A phenylalanine on a loop of the target, a dUTP diphosphatase from the Terrabacteria group, lies against the third helix of a 63-residue minibinder. All structures and binding effects described here come from prediction, with no laboratory measurement behind them.

Target sequence: MRGFEKAKDYEELNIELPKRGTRRSAGYDFALIEETIIPAGKIVWGKTGLKAYMTDDEVLFIYPRSSLARKRGLMLSNNVGVVDSDYYGNPDNDGHIMISLYNFTDKEVVLPKGERVAQGIFQKYLIVTDEEEILKERLGGFGSTGN

Starting binder: SDEEQLEEAIARVKEKKEIILSQGLTREEIREIFEELAKEYSSPMVINFLQAYADYAVEQYAR

Backbone model:
């Protein structure tokens, strides 16, 4: 009950769904769907064209690949991305997963289409004991919802 | 704030880069510089930045 789909706006693109590098690795590699230019000292959101679905007790964590900092001078600006189960189908962007890339060097970085920049790992998560029931739902439309 | 600490850390790594390049430091010396620098910060974002920069500096600048 978990996997990847093309986000609605990217259904016409020829996007390969993320794969693990080996049979026993945990991370699914995310590639950029287009050339992405990150100016020195700036943050740019890289597009994957994908969304993820999972069960309600699961989360998808997004980590950098080991070469991202070492070879490219980039890092995830949020350290670790957290993709909640209810982000899928988000009214604003259909649950589109984007990678926040910070260029900490003093030179422009150009990433070609198809470069793998991040990896995703699905995990089960726990909640605090004695938690009060949360009835709030993620809603689309006008107002302060859904970023 | 995390942003203020990050701006300070960015300035500090620029100073360290000059030292690294001018003295021709080894991989171990470069890592030590950033390990000591990271101890000055409590923000996980800044510590992660310094670790990422150390990996970059070792790869790009080490003697």
């Amino acid at each position: 009950m978990r996997g990847f789909e093309k986000a609605k706006d990217y259904e016409e693109l020829n996007i390969e769904l993320p794969k693990r590098g080996t049979r026993r690795s945990a991370g699914y590699d995310f590639a950029l769907i287009e050339e992405t230019i990150i100016p020195a000292g700036k943050i740019v959101w890289g597009k994957t064209g994908l969304k993820a679905y999972m069960t309600d007790d699961e989360v998808l964590f997004i980590y950098p690949r080991s070469s991202l900092a070492r070879k490219r001078g980039l890092m995830l600006s949020n350290n670790v991305g957290v993709v909640d189960s209810d982000y899928y189908g988000n009214p604003d962007n259909d649950g589109h997963i984007m990678i926040s890339l910070y260029n900490f060097t003093d030179k422009e970085v150009v990433l070609p289409k198809g470069e793998r920049v991040a990896q995703g790992i699905f995990q089960k998560y726990l909640i605090v004991t004695d938690e009060e029931e949360i009835l709030k739902e993620r809603l689309g439309g006008f107002g302060s919802t859904g970023n | 704030s995390d942003e203020e600490q990050l701006e300070e850390a960015i300035a500090r790594v620029k100073e360290k880069k000059e030292i690294i390049l001018s003295q021709g430091l080894t991989r171990e010396e470069i890592r030590e510089i950033f390990e000591e620098l990271a101890k000055e910060y409590s923000s996980p974002m800044v510590i992660n930045f310094l670790q990422a920069y150390a990996d970059y500096a070792v790869e790009q600048y080490a003697r």

That phenylalanine is the target's Phe104, with Met75 and Tyr102 nearby and Arg70, Asn79 and Asp106 offering polar contacts. Throughout, residues numbered up to 63 are the binder's and higher numbers are the target's. Binder positions 6 to 17 lie in helix 1, and 45 to 60 in helix 3. Each step modifies the reference, the best design so far, and is compared with it.

## Step 1: Phe49Pro+Ala52Gly+Asp55Met

Phe49 packs against Met75, Tyr102 and Phe104, Ala52 meets Met75 and Phe104, and Asp55 grazes Arg70. Our model suggests that these substitutions severely hinder recognition of the target. No reliable pose emerges, plausibly because proline and glycine both destabilize helices.

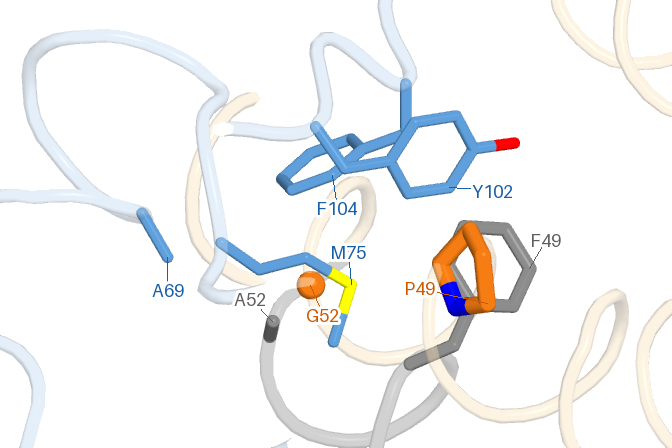
Phe49Pro and Ala52Gly near Met75, Tyr102 and Phe104, with old side chains gray, new ones orange and target residues blue. Only one of the repeated predictions is pictured each time, with dashes for its possible hydrogen bonds; a bond that most other predictions lack is treated as absent in the text.

## Step 2: Glu59Asp+Gln60Phe

Glu59 forms a salt bridge with Arg70, and Gln60 hydrogen-bonds to that arginine's backbone. This variant is predicted to bind far worse, and its placement is uncertain. Aspartate has less reach and phenylalanine offers no hydrogen-bonding group, so both links may suffer.

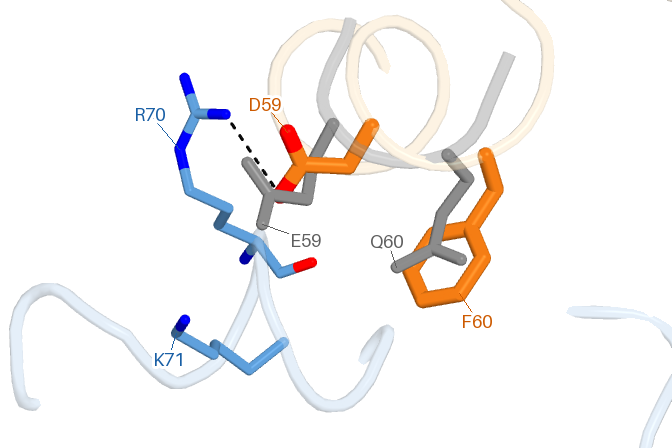
Glu59Asp and Gln60Phe beside Arg70 and Lys71.

## Step 3: Asn48Tyr+Ala52Val+Asp55Gln

Asn48 hydrogen-bonds to Asn79, Ala52 rests on Met75 and Phe104, and Asp55 brushes Arg70. The variant loses predicted affinity. Val52 and Gln55 keep the old contacts, but Tyr48 trades Asn79 for Met75, which Phe49 no longer touches. The missing hydrogen bond may contribute.

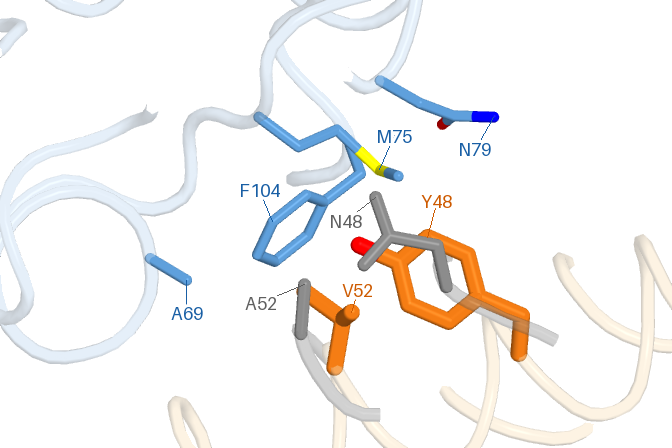
Ala52Val and Asn48Tyr with Met75, Asn79 and Phe104.

## Step 4: Tyr56His

Tyr56 lies against Gly73, Phe104 and Thr105. Tyr56His is classed as roughly affinity-preserving in the prediction. Histidine retains that packing and adds hydrogen bonds to the backbone of Ala69, Arg70 and Gly73, perhaps offset by the cost of taking polar groups out of water. Tyr56 stays.

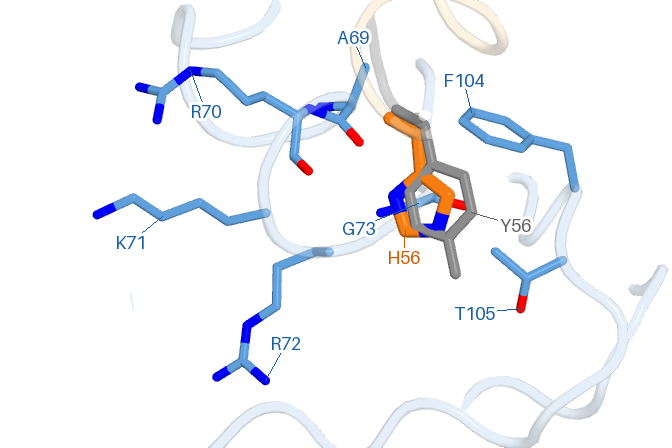
Tyr56His among Ala69, Arg70, Gly73, Phe104 and Thr105.

## Step 5: Gln60His

Gln60 hydrogen-bonds to the Arg70 backbone. For binding to the target, Gln60His is predicted to be beneficial, and it enters the reference. Histidine makes the same bond, so the contacts leave the gain unexplained, though a less flexible side chain might help.

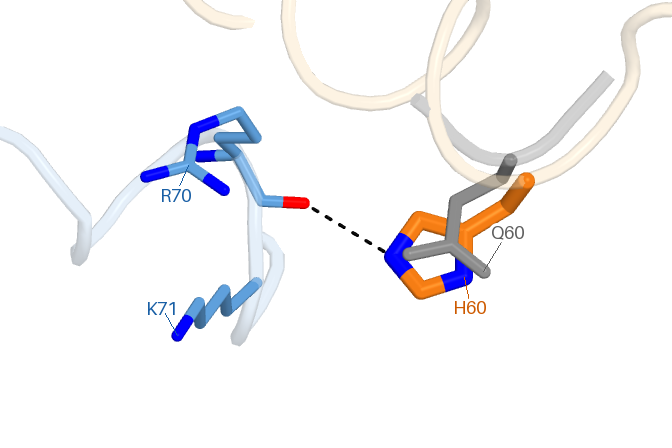
Gln60His beside Arg70 and Lys71.

## Step 6: Phe49Ser+Glu59Trp

Phe49 spans Met75, Tyr102 and Phe104, while Glu59 now simply packs against Arg70. Modeling suggests that the binder loses affinity with this pair. Trp59 still meets Arg70, but Ser49 reaches only Tyr102, probably leaving the hydrophobic patch underfilled. Helix 1 picks up contacts while Asp55 leaves Arg70 and Tyr56 leaves Arg72, suggesting a shifted pose.

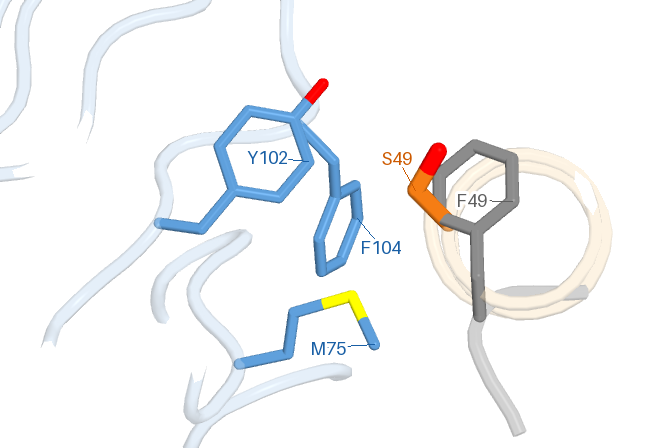
Phe49Ser with Met75, Tyr102 and Phe104.

## Step 7: Leu6Phe+Phe49Leu

Leu6 has no steady target contact, and Phe49 covers Met75, Tyr102 and Phe104. Our model suggests that the pair enhances recognition, and both are carried forward. Leu49 holds Met75 and Phe104 while Phe6 takes over Tyr102, so sharing the patch between two helices may fit it better. Asn48 also gains Met75, and the Glu59 salt bridge returns.

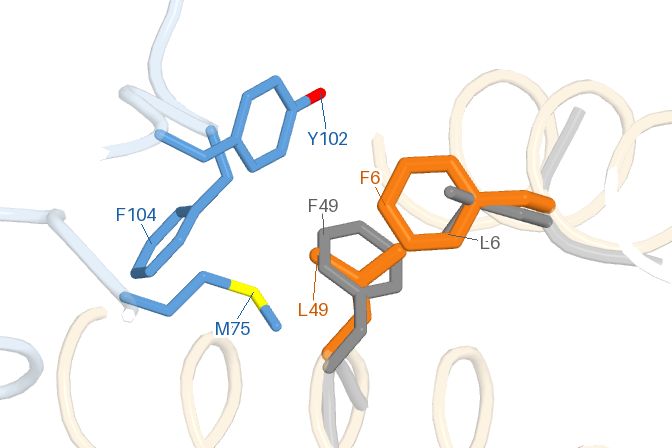
Phe49Leu and Leu6Phe against Met75, Tyr102 and Phe104.

## Step 8: Asn48Gln+Asp55Thr+His60Arg

Asn48 touches Met75 and bonds to Asn79, Asp55 packs on Arg70, and His60 bonds to the Arg70 backbone. Here the expected result is much weaker binding. Gln48 and Thr55 still pack, but the Asn79 bond and Glu59 salt bridge disappear, and Arg60 bonds to the Lys71 backbone instead. Added net positive charge may also suit this basic stretch poorly.

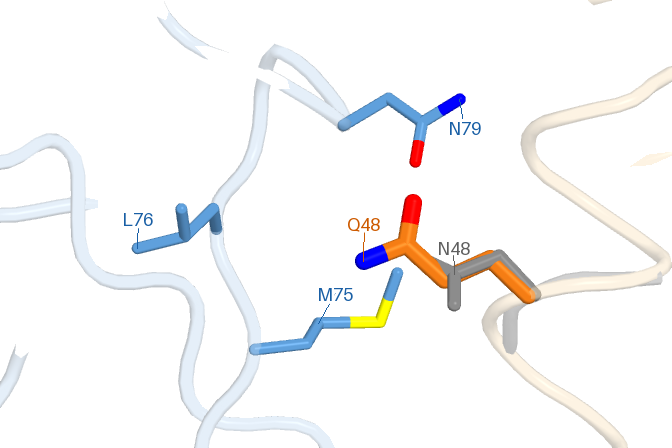
Asn48Gln with Met75, Leu76 and Asn79.

## Step 9: Ile10Leu+Ala52Arg

Ile10 skims Tyr102, and Ala52 sits against Phe104. The variant gives up computed affinity. Leu10 also only skims Tyr102. Arg52 adds Ala69, but Asn48 and Leu49 lose Met75 and Asn48 stops packing on Asn79, as though the long side chain props the helix away.

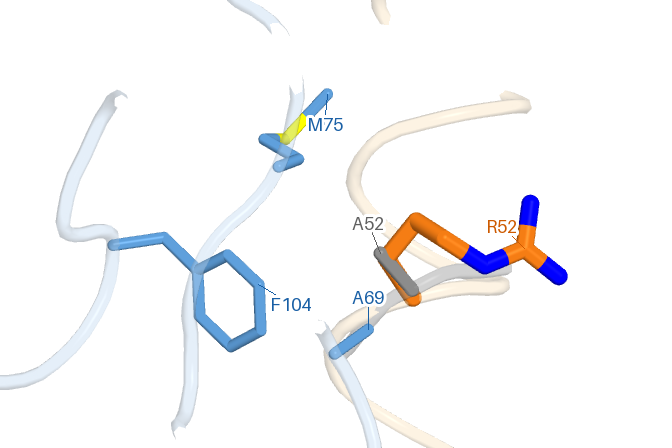
Ala52Arg near Ala69, Met75 and Phe104.

## Step 10: Ala52Ile

The methyl group of Ala52 meets Phe104. Ala52Ile is predicted to be strongly affinity-lowering, with no dependable pose. Because this substitution comes alone, it suggests there is too little room here for a bulky, branched side chain.

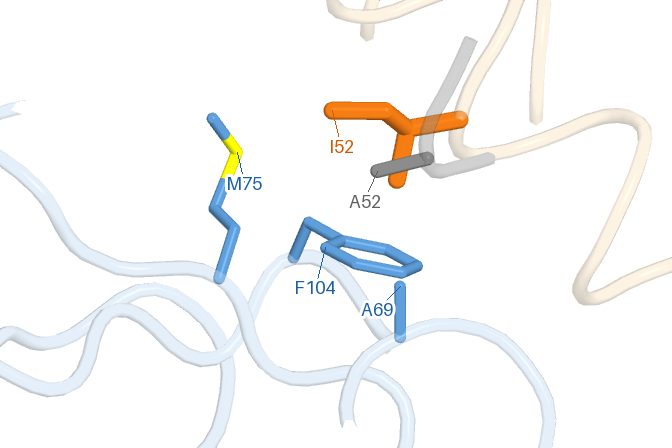
Ala52Ile facing Ala69, Met75 and Phe104.

## Step 11: Ala52Pro+Glu59Tyr

Ala52 contacts Phe104, and Glu59 pairs with Arg70. For modeled binding, this combination is harmful. Pro52 keeps Phe104 and Tyr59 lies on Arg70 and Lys71, but the salt bridge goes, as do Asn48's bond to Asn79 and the Met75 contacts of Asn48 and Leu49. Proline may distort the helix.

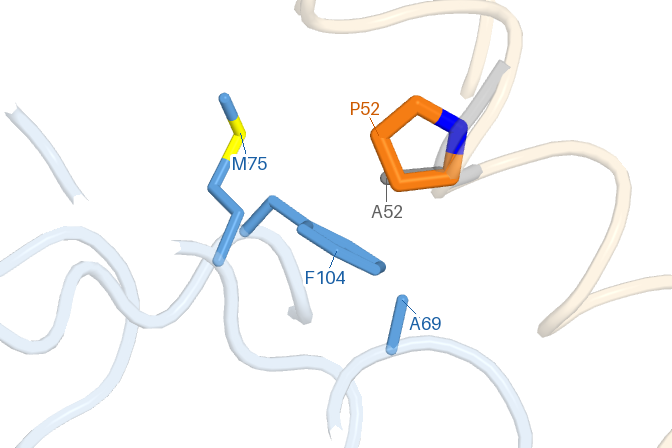
Ala52Pro with Ala69, Met75 and Phe104.

## Step 12: Leu49Asn+Ala52Leu

Leu49 covers Met75 and Phe104, and Ala52 also touches Phe104. Modeling points to a large loss of affinity and cannot place the binder confidently. A polar amide on the hydrophobic patch and crowding at position 52 are both plausible causes.

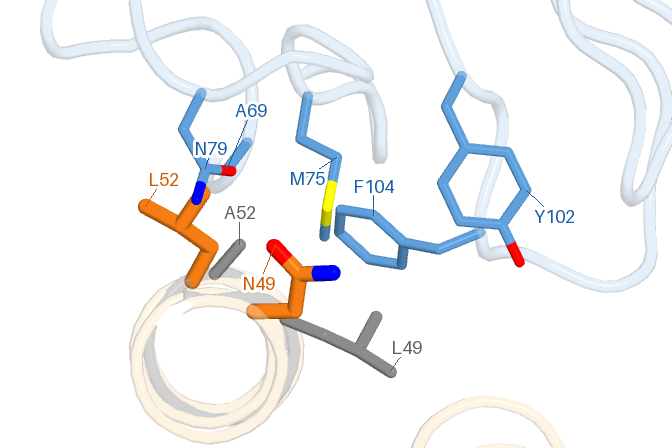
Ala52Leu and Leu49Asn near Met75, Tyr102 and Phe104.

## Step 13: Tyr56Phe

Tyr56 packs against Arg72, Gly73, Phe104 and Thr105. Our model suggests that Tyr56Phe leaves recognition about the same. All these contacts persist, so the ring seems to matter more than the hydroxyl. The reference keeps tyrosine.

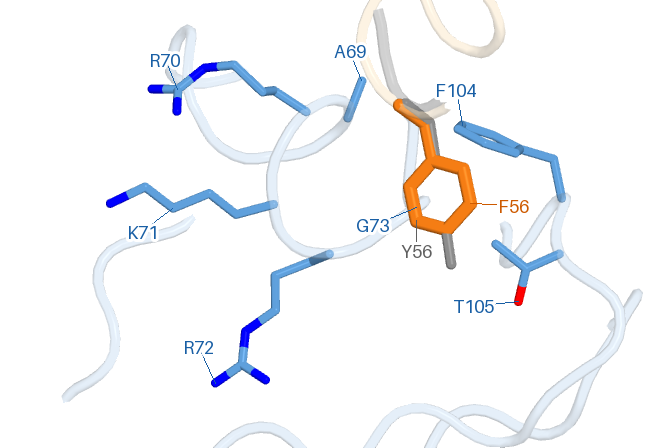
Tyr56Phe among Arg72, Gly73, Phe104 and Thr105.

## Step 14: Asp55His

Asp55 rests against Arg70. The histidine variant is expected to bind worse. His55 still touches Arg70, while Asn48 loses Met75. A negative charge beside the arginine probably helps even without a salt bridge.

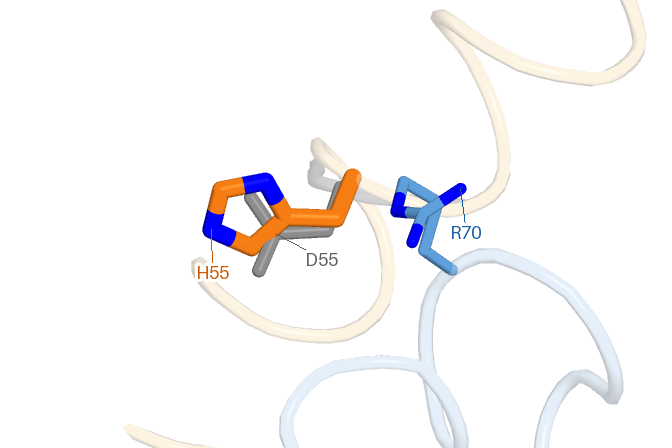
Asp55His beside Arg70.

## Step 15: Phe6Ile+Asp55Asn

Phe6 packs on Tyr102, and Asp55 on Arg70. The variant loses much of its predicted affinity. Ile6 makes no steady contact, Asn55 meets Arg70 without a charge, and Asn48 again loses Met75. Removing the ring and the charge may each contribute.

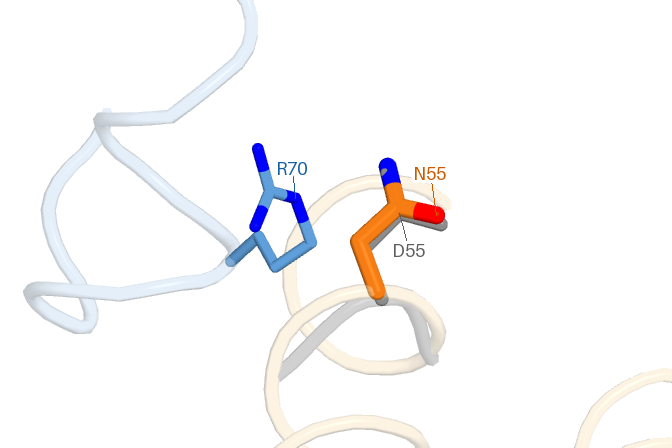
Asp55Asn next to Arg70.

## Step 16: Lys17Tyr+Asn48Leu

Lys17 forms a salt bridge with Asp106, while Asn48 touches Met75 and bonds to Asn79. The prediction marks this pair as sharply affinity-lowering and yields no trustworthy pose. Neither replacement can reproduce the old polar link, which may explain the drop.

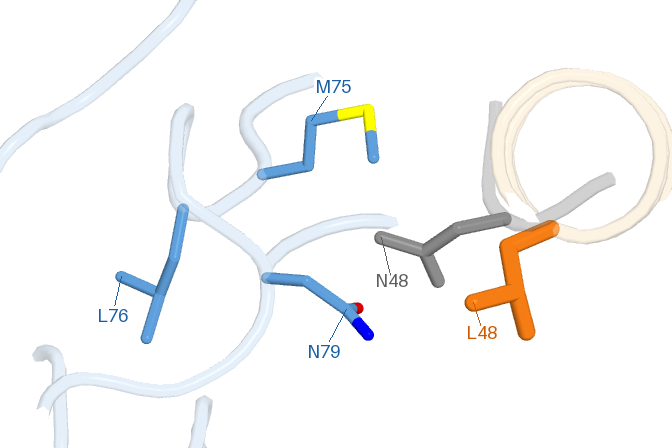
Asn48Leu with Met75, Leu76 and Asn79.

## Step 17: Val13Ala+Met45Ile+Asn48Thr

Val13 has no lasting target contact, Met45 touches Asn79, and Asn48 packs on Met75 and Asn79, hydrogen-bonding to the latter. For predicted binding, the set is beneficial, and all three join the reference. Ala13 stays clear of the target, Ile45 reaches Met75 as well as Asn79, and Thr48 preserves the packing and the bond. Fuller coverage of Met75 may help, though no substitution is isolated.

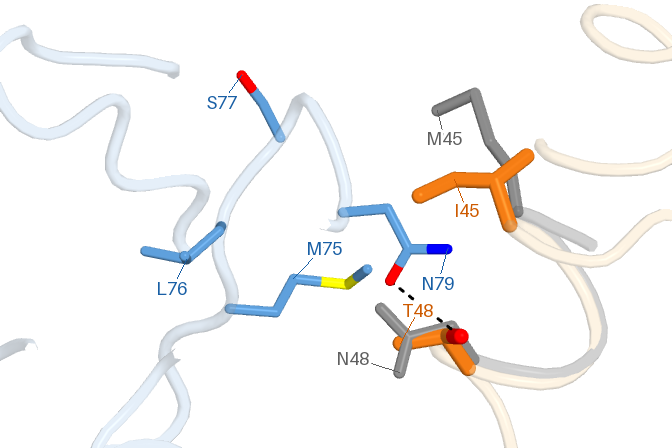
Asn48Thr and Met45Ile around Met75 and Asn79.

## Step 18: Ile10Pro

Ile10 now packs against Tyr102. Modeling suggests that Ile10Pro costs the binder affinity. Pro10 makes only glancing contact with Tyr102 and probably disturbs helix 1 as well.

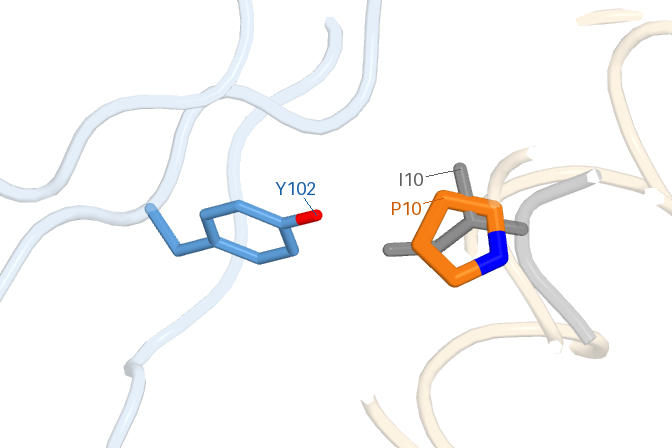
Ile10Pro near Tyr102.

## Step 19: Leu49Val+Glu59Trp

Leu49 lies on Met75 and Phe104, and Glu59 on Arg70. Our model suggests that the pair greatly hinders recognition, leaving the pose unresolved. Valine may be too short for the patch, and tryptophan removes a negative charge near Arg70.

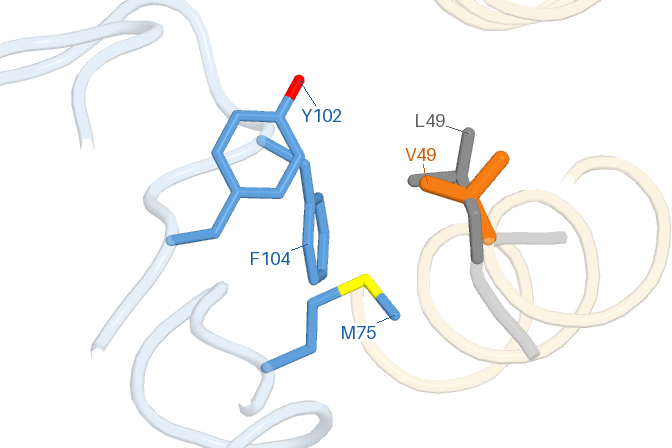
Leu49Val with Met75, Tyr102 and Phe104.

## What the target wants

The best design comes from step 17 and carries Leu6Phe+Val13Ala+Met45Ile+Asn48Thr+Phe49Leu+Gln60His. It is predicted to bind far better than the starting binder, with a confidently modeled interface.

Final binder: SDEEQFEEAIARAKEKKEIILSQGLTREEIREIFEELAKEYSSPIVITLLQAYADYAVEHYAR

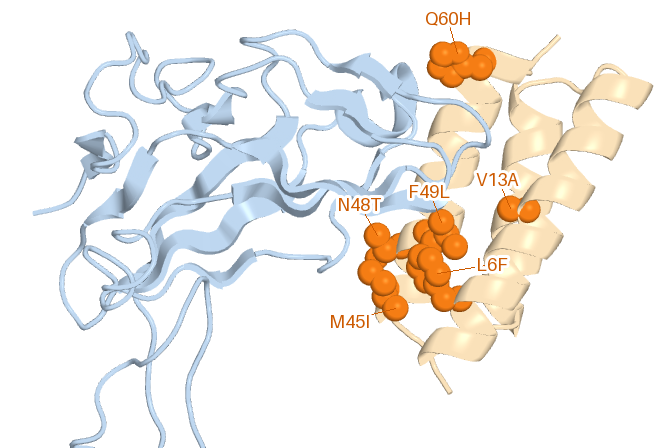
The final complex, with the target pale blue, the binder pale orange and side chains that differ from the start as orange spheres.

The predictions favor hydrophobic coverage of the target's Met75, Tyr102 and Phe104. Binder Leu49 bridges Met75 and Phe104, Ile45 adds to Met75, and Phe6 and Ile10 cover Tyr102. Around Phe104, they favor alanine at 52 and a ring at 56, where tyrosine, phenylalanine and histidine fare similarly. Tyr53 also packs there but is never varied.

At the edges, they favor a compact polar residue at 48 that bonds to Asn79, Lys17 opposite Asp106, acidic residues at 55 and 59 near Arg70, and histidine at 60 bonding to the Arg70 backbone. The case for positions 17, 48 and 59 rests on combined substitutions, and Glu59 only packs against Arg70 in the final model.

They disfavor proline in the contacting helices, any of the tried replacements for Ala52, short or polar side chains at 49, and loss of negative charge beside Arg70.